The target is a glutathione transferase from Plakobranchidae.

Target sequence: MPSYKLFYFDVRGRAEIARLIFTYAGKKFEDNRVGREDWPALKPNTPFGQMPVLEVDGEKIGQSVAIANYLAREFGLYGKTNMEGCRIDQVVCLVQDLISAFIKAMFEKDEAKKAELTKANNEEVIPRFFGFFESLLKKNGTGFFVGKDVTLADLFVYDVTWNMVKASPTALDSFPLLKANHNRIASVPQIKAYVDARKPTDM

Starting nanobody, numbered sequentially along the chain: QLQLVESGGGLVQAGGSMRLSCAASGSISNLFMGWHRQAPGKQRELVAAISPMAIYYDDSVKGRFTISRDNTKNTVYLQMNSLKVEDTAVYYCARIAEGFFGPPYWGQGTQVTVSS

All structures and effects on binding here are a prediction model's educated guesses, not measurements.

## Mutant 1: Met53→Ile + Ala97→Lys

In the starting binder, Met53 in CDR2 rests against target Phe9, and Ala97 in CDR3 against target Met106. The double swap is strongly disfavored by the calculation. No reliable binding pose emerges, so there are no contacts to show which swap is responsible. The starting design remains the incumbent.

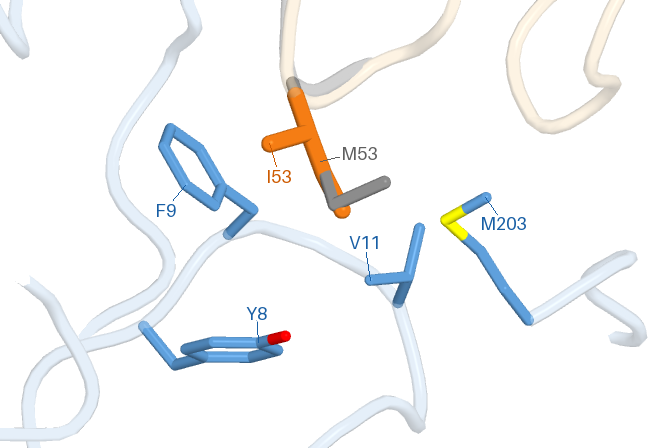
Met53→Ile beside target Phe9, Val11 and Met203, with the old side chain gray, the new one orange and target residues blue. These views use one predicted model apiece and draw its polar contacts as dashes; the discussion ignores those that don't recur across predictions.

## Mutant 2: Leu31→Phe + Ile96→Val + Ala97→Pro

Leu31 in CDR1 leans on target Asp202. In CDR3, Ile96 grazes target Lys114 and Ala97 meets target Met106. The calculation disfavors this mutant, and it is dropped. Its placement is uncertain; proline may restrict the CDR3 backbone, but the other swaps could matter as much.

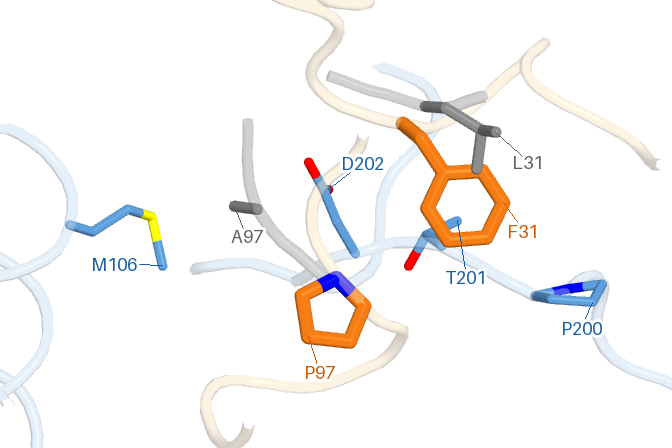
Leu31→Phe and Ala97→Pro near target Met106, Thr201 and Asp202.

## Mutant 3: Asn30→Arg + Phe32→Leu

Both CDR1 residues face the target's C-terminal tail: Asn30 touches target Lys199 and Thr201, while Phe32 contacts target Asp202 and Met203 and hydrogen-bonds to Asp202 through its backbone. This pair is favored by the calculation and becomes the incumbent.

Arg30 keeps the tail contacts and adds a salt bridge to target Asp10. Leu32 loses the ring's packing but retains the backbone bond. In CDR3, Phe100 picks up target Phe102 as Ala97 eases off target Met106. The new charge pair is a plausible source of the gain, though neither swap is tested alone.

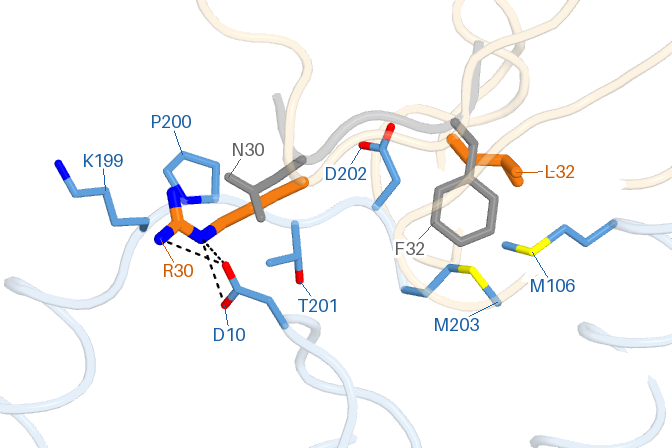
Asn30→Arg and Phe32→Leu with target Asp10, Lys199, Thr201, Asp202 and Met203.

## Mutant 4: Ile50→Thr + Tyr56→Arg

In CDR2, Ile50 only brushes target Arg36, and Tyr56 lies against target Lys109. The calculation has no real preference, so the incumbent stays. Thr50 remains marginal, Arg56 contacts target Phe107 instead, and the backbone of binder Ser51 bonds to target Arg36, while binder Phe100 loses target Ile99. These gains and losses may simply cancel.

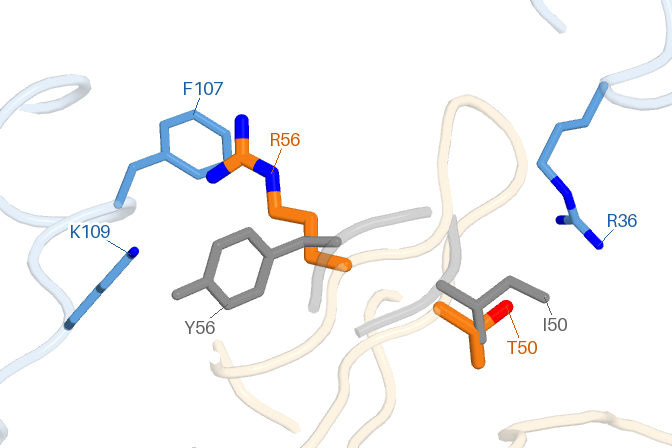
Ile50→Thr and Tyr56→Arg with target Arg36, Phe107 and Lys109.

## Mutant 5: Arg30→Lys + Ala97→Ser

Arg30 holds the salt bridge to target Asp10, and Ala97 now sits at the fringe of target Met106 and Asp202. The mutant is neither favored nor disfavored, and is not kept. Lys30 preserves the bridge and makes a backbone hydrogen bond with target Asp202, while Ser97 stays peripheral. Either long, positive side chain seems to serve at position 30.

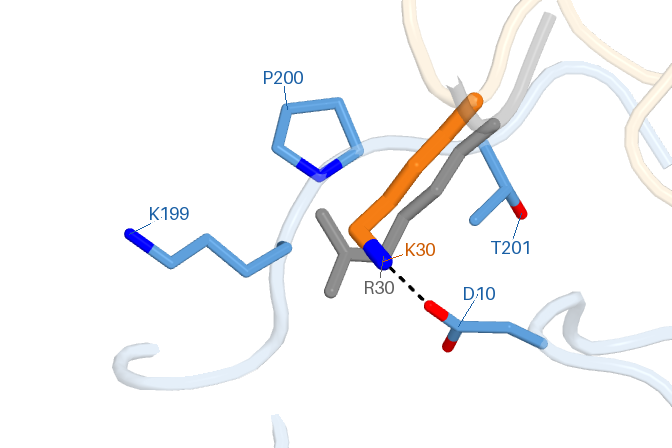
Arg30→Lys beside target Asp10, Lys199 and Thr201.

## Mutant 6: Ser51→Met + Arg95→Tyr

Ser51 in CDR2 hardly reaches target Arg36 and Met203, whereas Arg95 in CDR3 forms a salt bridge with target Asp202. The calculation disfavors the pair by a wide margin and finds no trustworthy pose. Tyrosine cannot replace arginine's charge, which is one likely cause; crowding by the larger Met51 is another.

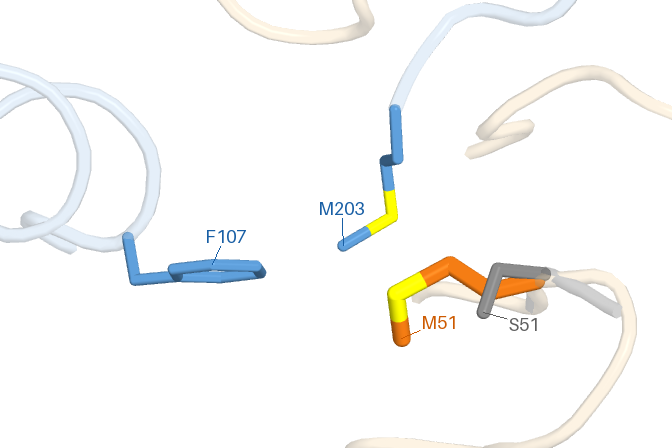
Ser51→Met, laid onto the earlier design's pose, near target Phe107 and Met203.

## Mutant 7: Pro52→Tyr + Gly102→Trp

Pro52 in CDR2 sits on target Val11, and Gly102 in CDR3 just skims target Ala167. This mutant is heavily disfavored and cannot be placed with confidence. Proline and glycine often set a loop's shape, so large aromatic replacements could distort the loops or fail to fit.

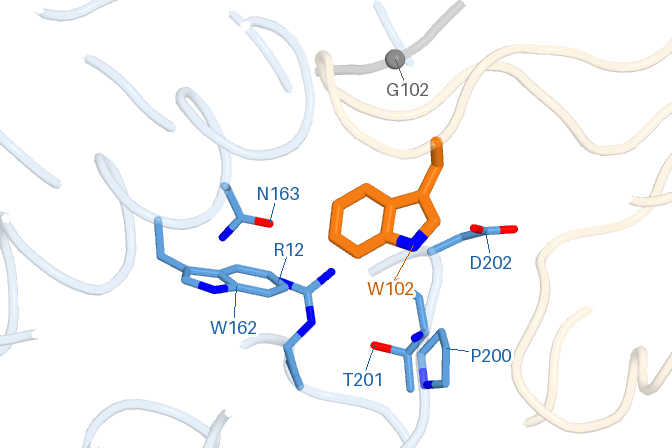
Gly102→Trp, laid onto the earlier design's pose, near target Arg12, Trp162, Asn163 and Asp202.

## Mutant 8: Arg30→Lys + Pro52→Val

The incumbent's Arg30 pairs with target Asp10, and its Pro52 touches the adjacent target Val11. The swaps are strongly disfavored by the calculation.

The contacts do not explain it: Lys30 keeps the bridge, Val52 touches target Asp10 and Val11, and binder Ser51 gains a backbone bond to target Arg36. Since Lys30 is tolerated in mutant 5, suspicion falls on Val52, perhaps because CDR2 needs proline's rigidity.

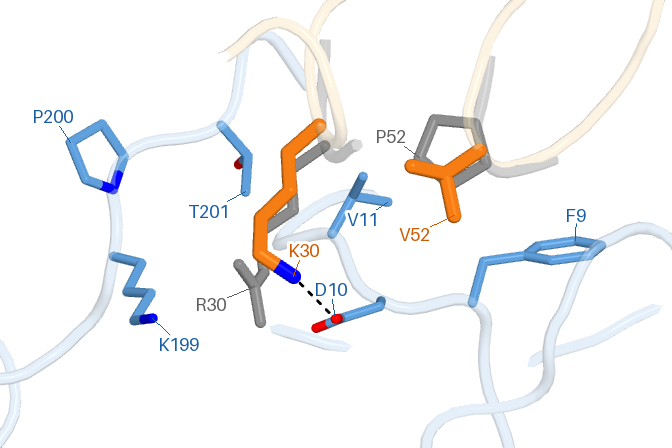
Arg30→Lys and Pro52→Val with target Asp10, Val11, Lys199 and Thr201.

## Mutant 9: Arg30→Asn + Leu31→Phe + Ala97→Pro

Arg30 bridges to target Asp10, Leu31 rests on target Asp202, and Ala97 makes only glancing contact. The calculation strongly disfavors the trio, with no dependable pose. Neutral Asn30 cannot form the salt bridge, and Phe31 and Pro97 may bring back whatever troubles mutant 2.

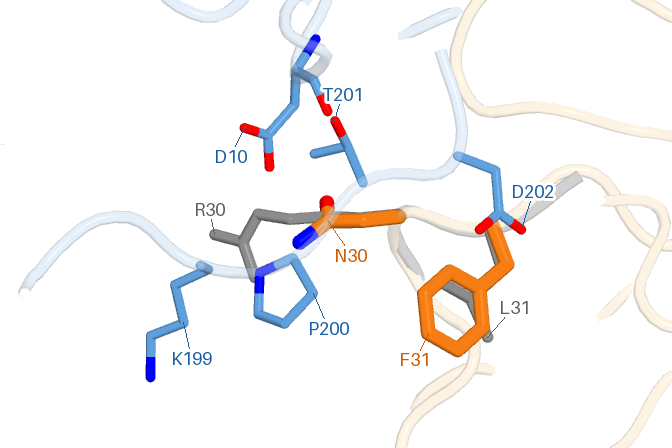
Arg30→Asn and Leu31→Phe, laid onto the earlier design's pose, near target Asp10, Lys199 and Asp202.

## Mutant 10: Leu32→Arg + Tyr56→Met

Leu32 bonds to target Asp202 through its backbone, and Tyr56 lies along target Lys109. The result is disfavored, leaving mutant 3 as the incumbent. Arg32 keeps the backbone bond but puts a positive charge near target Lys114, and Met56 finds no lasting partner. Binder Gly99 also loses its bond to target Asp202, and binder Phe100 slips off target Ile99 and Ile103. Repulsion and lost packing probably both contribute.

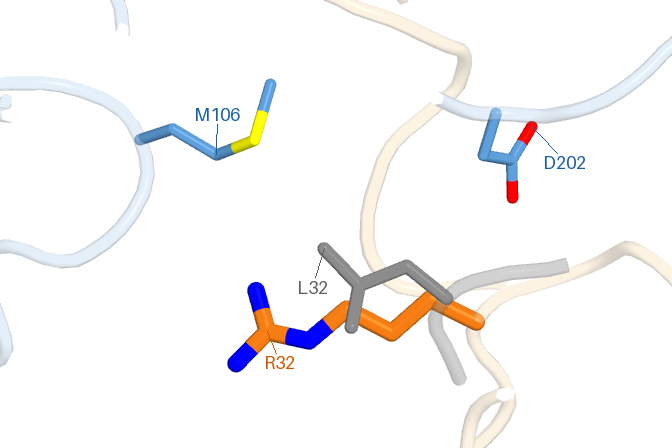
Leu32→Arg beside target Met106 and Asp202.

## Mutant 11: Tyr56→Asp + Phe100→Tyr

Tyr56 contacts target Lys109, while Phe100 in CDR3 occupies a largely hydrophobic patch of target Ile99, Phe102, Ile103, Met106 and Asn163. The calculation favors this mutant, and both swaps carry forward. Asp56 forms a salt bridge with target Lys109, and Tyr100 stays against target Ile99, Ile103 and Met106. Matching the lysine with an acid is an appealing explanation, but the tyrosine's share cannot be separated out.

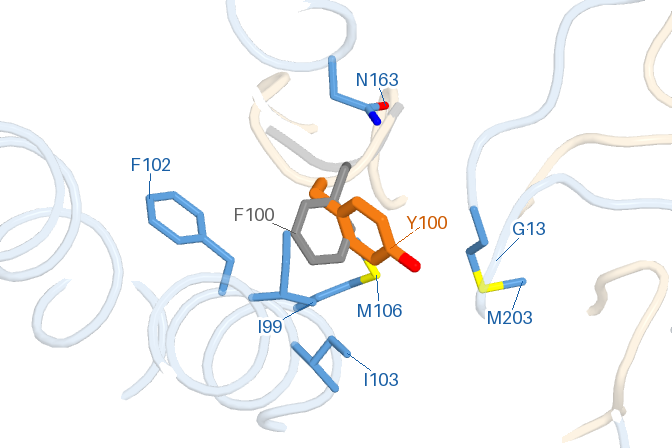
Phe100→Tyr among target Ile99, Phe102, Ile103, Met106 and Asn163.

## Mutant 12: Met53→Ile + Asp56→Tyr + Tyr100→Phe

This reverses the previous swaps, at target Lys109 and the hydrophobic patch, and also changes Met53, which nestles among target Phe9, Val11 and Met203. It is disfavored by the calculation and discarded. Ile53 keeps the same neighbors and Phe100 stays in the patch, but Tyr56 offers the lysine only packing. That fits a useful role for the Asp56 salt bridge without proving it.

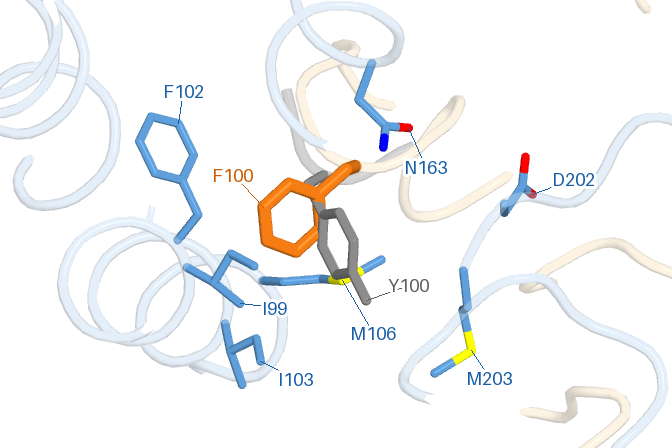
Tyr100→Phe among target Ile99, Phe102, Ile103 and Asn163.

## Mutant 13: Ile28→Val + Ser29→Thr

Neither of these CDR1 residues has a consistent contact with the target. The pair is favored by the calculation and takes over as incumbent. Val28 and Thr29 also stay off the target, and the only new feature, binder Arg69 approaching target Arg36, should be repulsive. The contacts offer no explanation, though a subtle change in loop shape is possible.

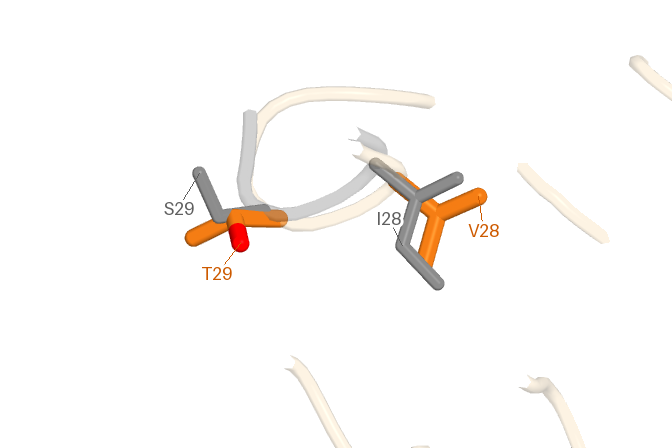
Ile28→Val and Ser29→Thr, with no target residue near enough to draw.

## Mutant 14: Met53→Leu + Glu98→Tyr

Met53 touches target Phe9, Val11 and Met203, and Glu98 in CDR3 scarcely meets target Asp202. By a large margin, the calculation disfavors the change.

Leu53 keeps those partners, Tyr98 presses against target Phe102, Met106 and Met203, and binder Tyr100 gains packing. However, binder Arg30 and Gly99 lose their bonds to the backbone of target Asp202, and binder Ala97 loses target Met106. The new ring may displace the target's tail, though Leu53 cannot be cleared of blame.

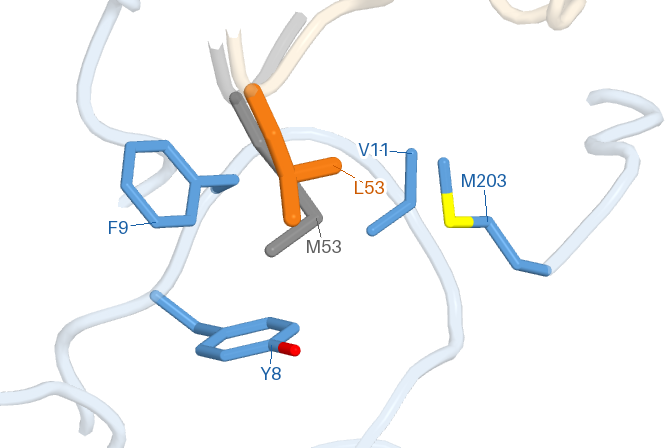
Met53→Leu beside target Tyr8, Phe9, Val11 and Met203.

## Mutant 15: Arg95→Tyr + Ile96→Tyr

Arg95 pairs with target Asp202, while Ile96 lightly brushes target Met106 and Lys114. The double tyrosine is strongly disfavored, and no convincing complex is predicted. It shares Arg95→Tyr with mutant 6, which makes the missing salt bridge the leading suspect.

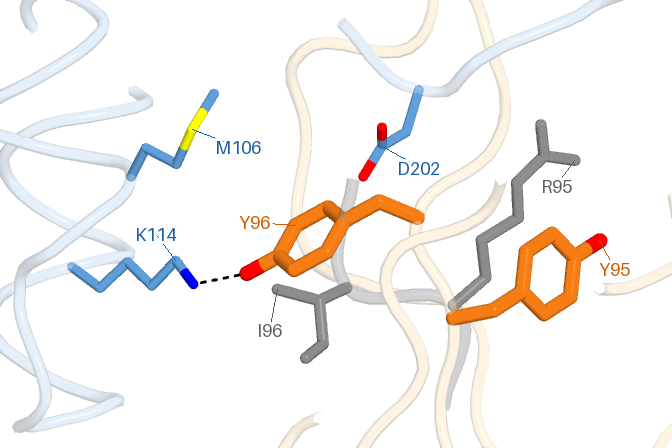
Arg95→Tyr and Ile96→Tyr near target Met106, Lys114 and Asp202.

## Mutant 16: Arg95→Leu + Tyr100→Lys

Arg95 supplies the charge opposite target Asp202, and Tyr100 lies on target Ile99, Ile103, Met106 and Asn163. The calculation heavily disfavors this mutant, so mutant 13 stays. Without a settled pose the reason is a guess, but leucine cannot make the salt bridge, and lysine is a poor match for a greasy patch.

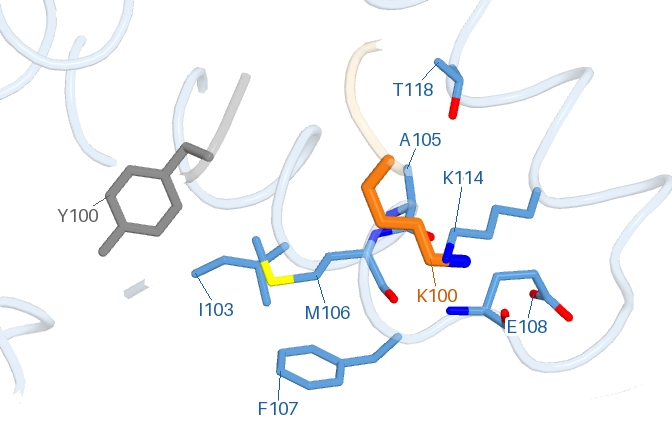
Tyr100→Lys, laid onto the earlier design's pose, near target Ile103, Met106, Phe107 and Lys114.

## Mutant 17: Leu31→Arg + Ala97→Arg + Phe101→Ala

Leu31 touches target Asp202, Ala97 touches target Met106, and Phe101 in CDR3 spreads across target Phe102, Ile126, Val160, Asn163 and Met164. The triple swap is favored by the calculation and is kept.

Arg31 adds a salt bridge to target Asp202, while Arg97 and Ala101 make only faint contact. Binder Gly99 trades its backbone bond with target Asp202 for one with target Asn122, and binder Tyr100 gains target Phe102 and a hydrogen bond to target Asn163. Binder Arg30 loses its backbone bond to the tail, and binder Arg69 no longer sits near target Arg36. The new salt bridge and a resettled CDR3 plausibly outweigh the lost ring, but no single swap can take the credit.

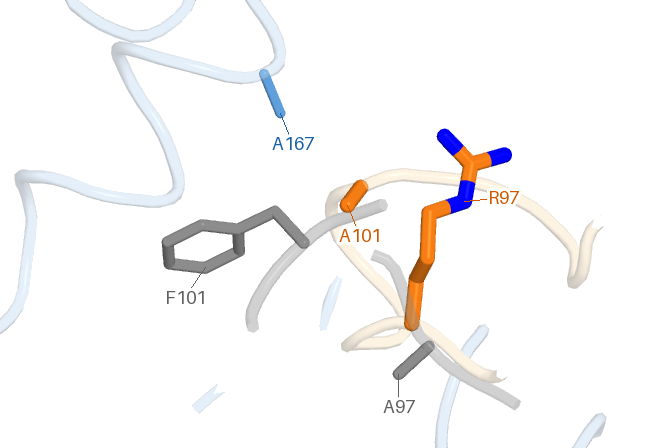
Phe101→Ala and Ala97→Arg with target Ala167, the old binder laid onto the new pose.

## What this target wants

Mutant 17 is the best design overall. It is strongly favored over the starting nanobody, and its interface is predicted with confidence.

Final sequence: QLQLVESGGGLVQAGGSMRLSCAASGSVTRRLMGWHRQAPGKQRELVAAISPMAIDYDDSVKGRFTISRDNTKNTVYLQMNSLKVEDTAVYYCARIREGYAGPPYWGQGTQVTVSS

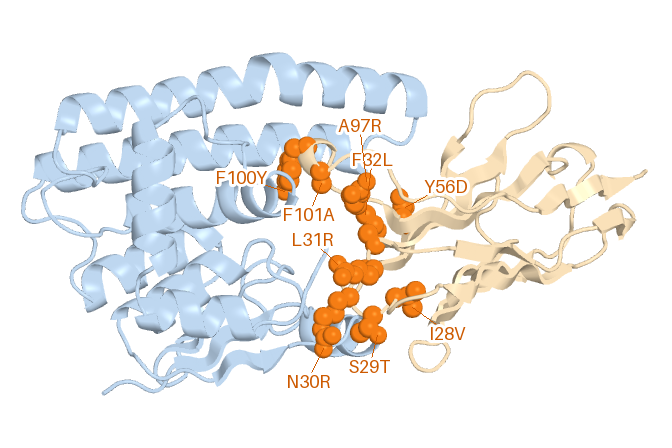
The final complex, with the target pale blue, the binder pale orange and side chains that differ from the start as orange spheres.

The predictions favor matching the charges on the target's loops. That means arginine or lysine at binder position 30 for target Asp10, arginines at 31 and 95 for target Asp202, and aspartate at 56 for target Lys109. Every mutant lacking Arg95 is strongly disfavored, though each carries another swap too. Hydrogen bonds support these pairs, from binder His36 to target Glu111 and from the backbones of binder Leu32, Tyr57 and Gly99 to target Asp202, Lys109 and Asn122, respectively.

For the nonpolar surfaces, the predictions favor keeping binder Pro52 on target Val11 and binder Met53 among target Phe9, Val11 and Met203. Binder position 100 suits an aromatic ring, with tyrosine able both to lie against target Phe102 and Met164 and to hydrogen-bond to target Asn163. The ring at binder position 101 is dispensable, at least alongside Arg31 and Arg97.

The calculation disfavors combinations that replace binder Pro52 or Arg95, put a positive charge at 32 near target Lys114, pair Phe31 with Pro97, or add large rings at 96, 98 or 102. Extra packing alone is a poor guide to predicted binding here; complementary charges and, apparently, preserved loop shapes are better ones.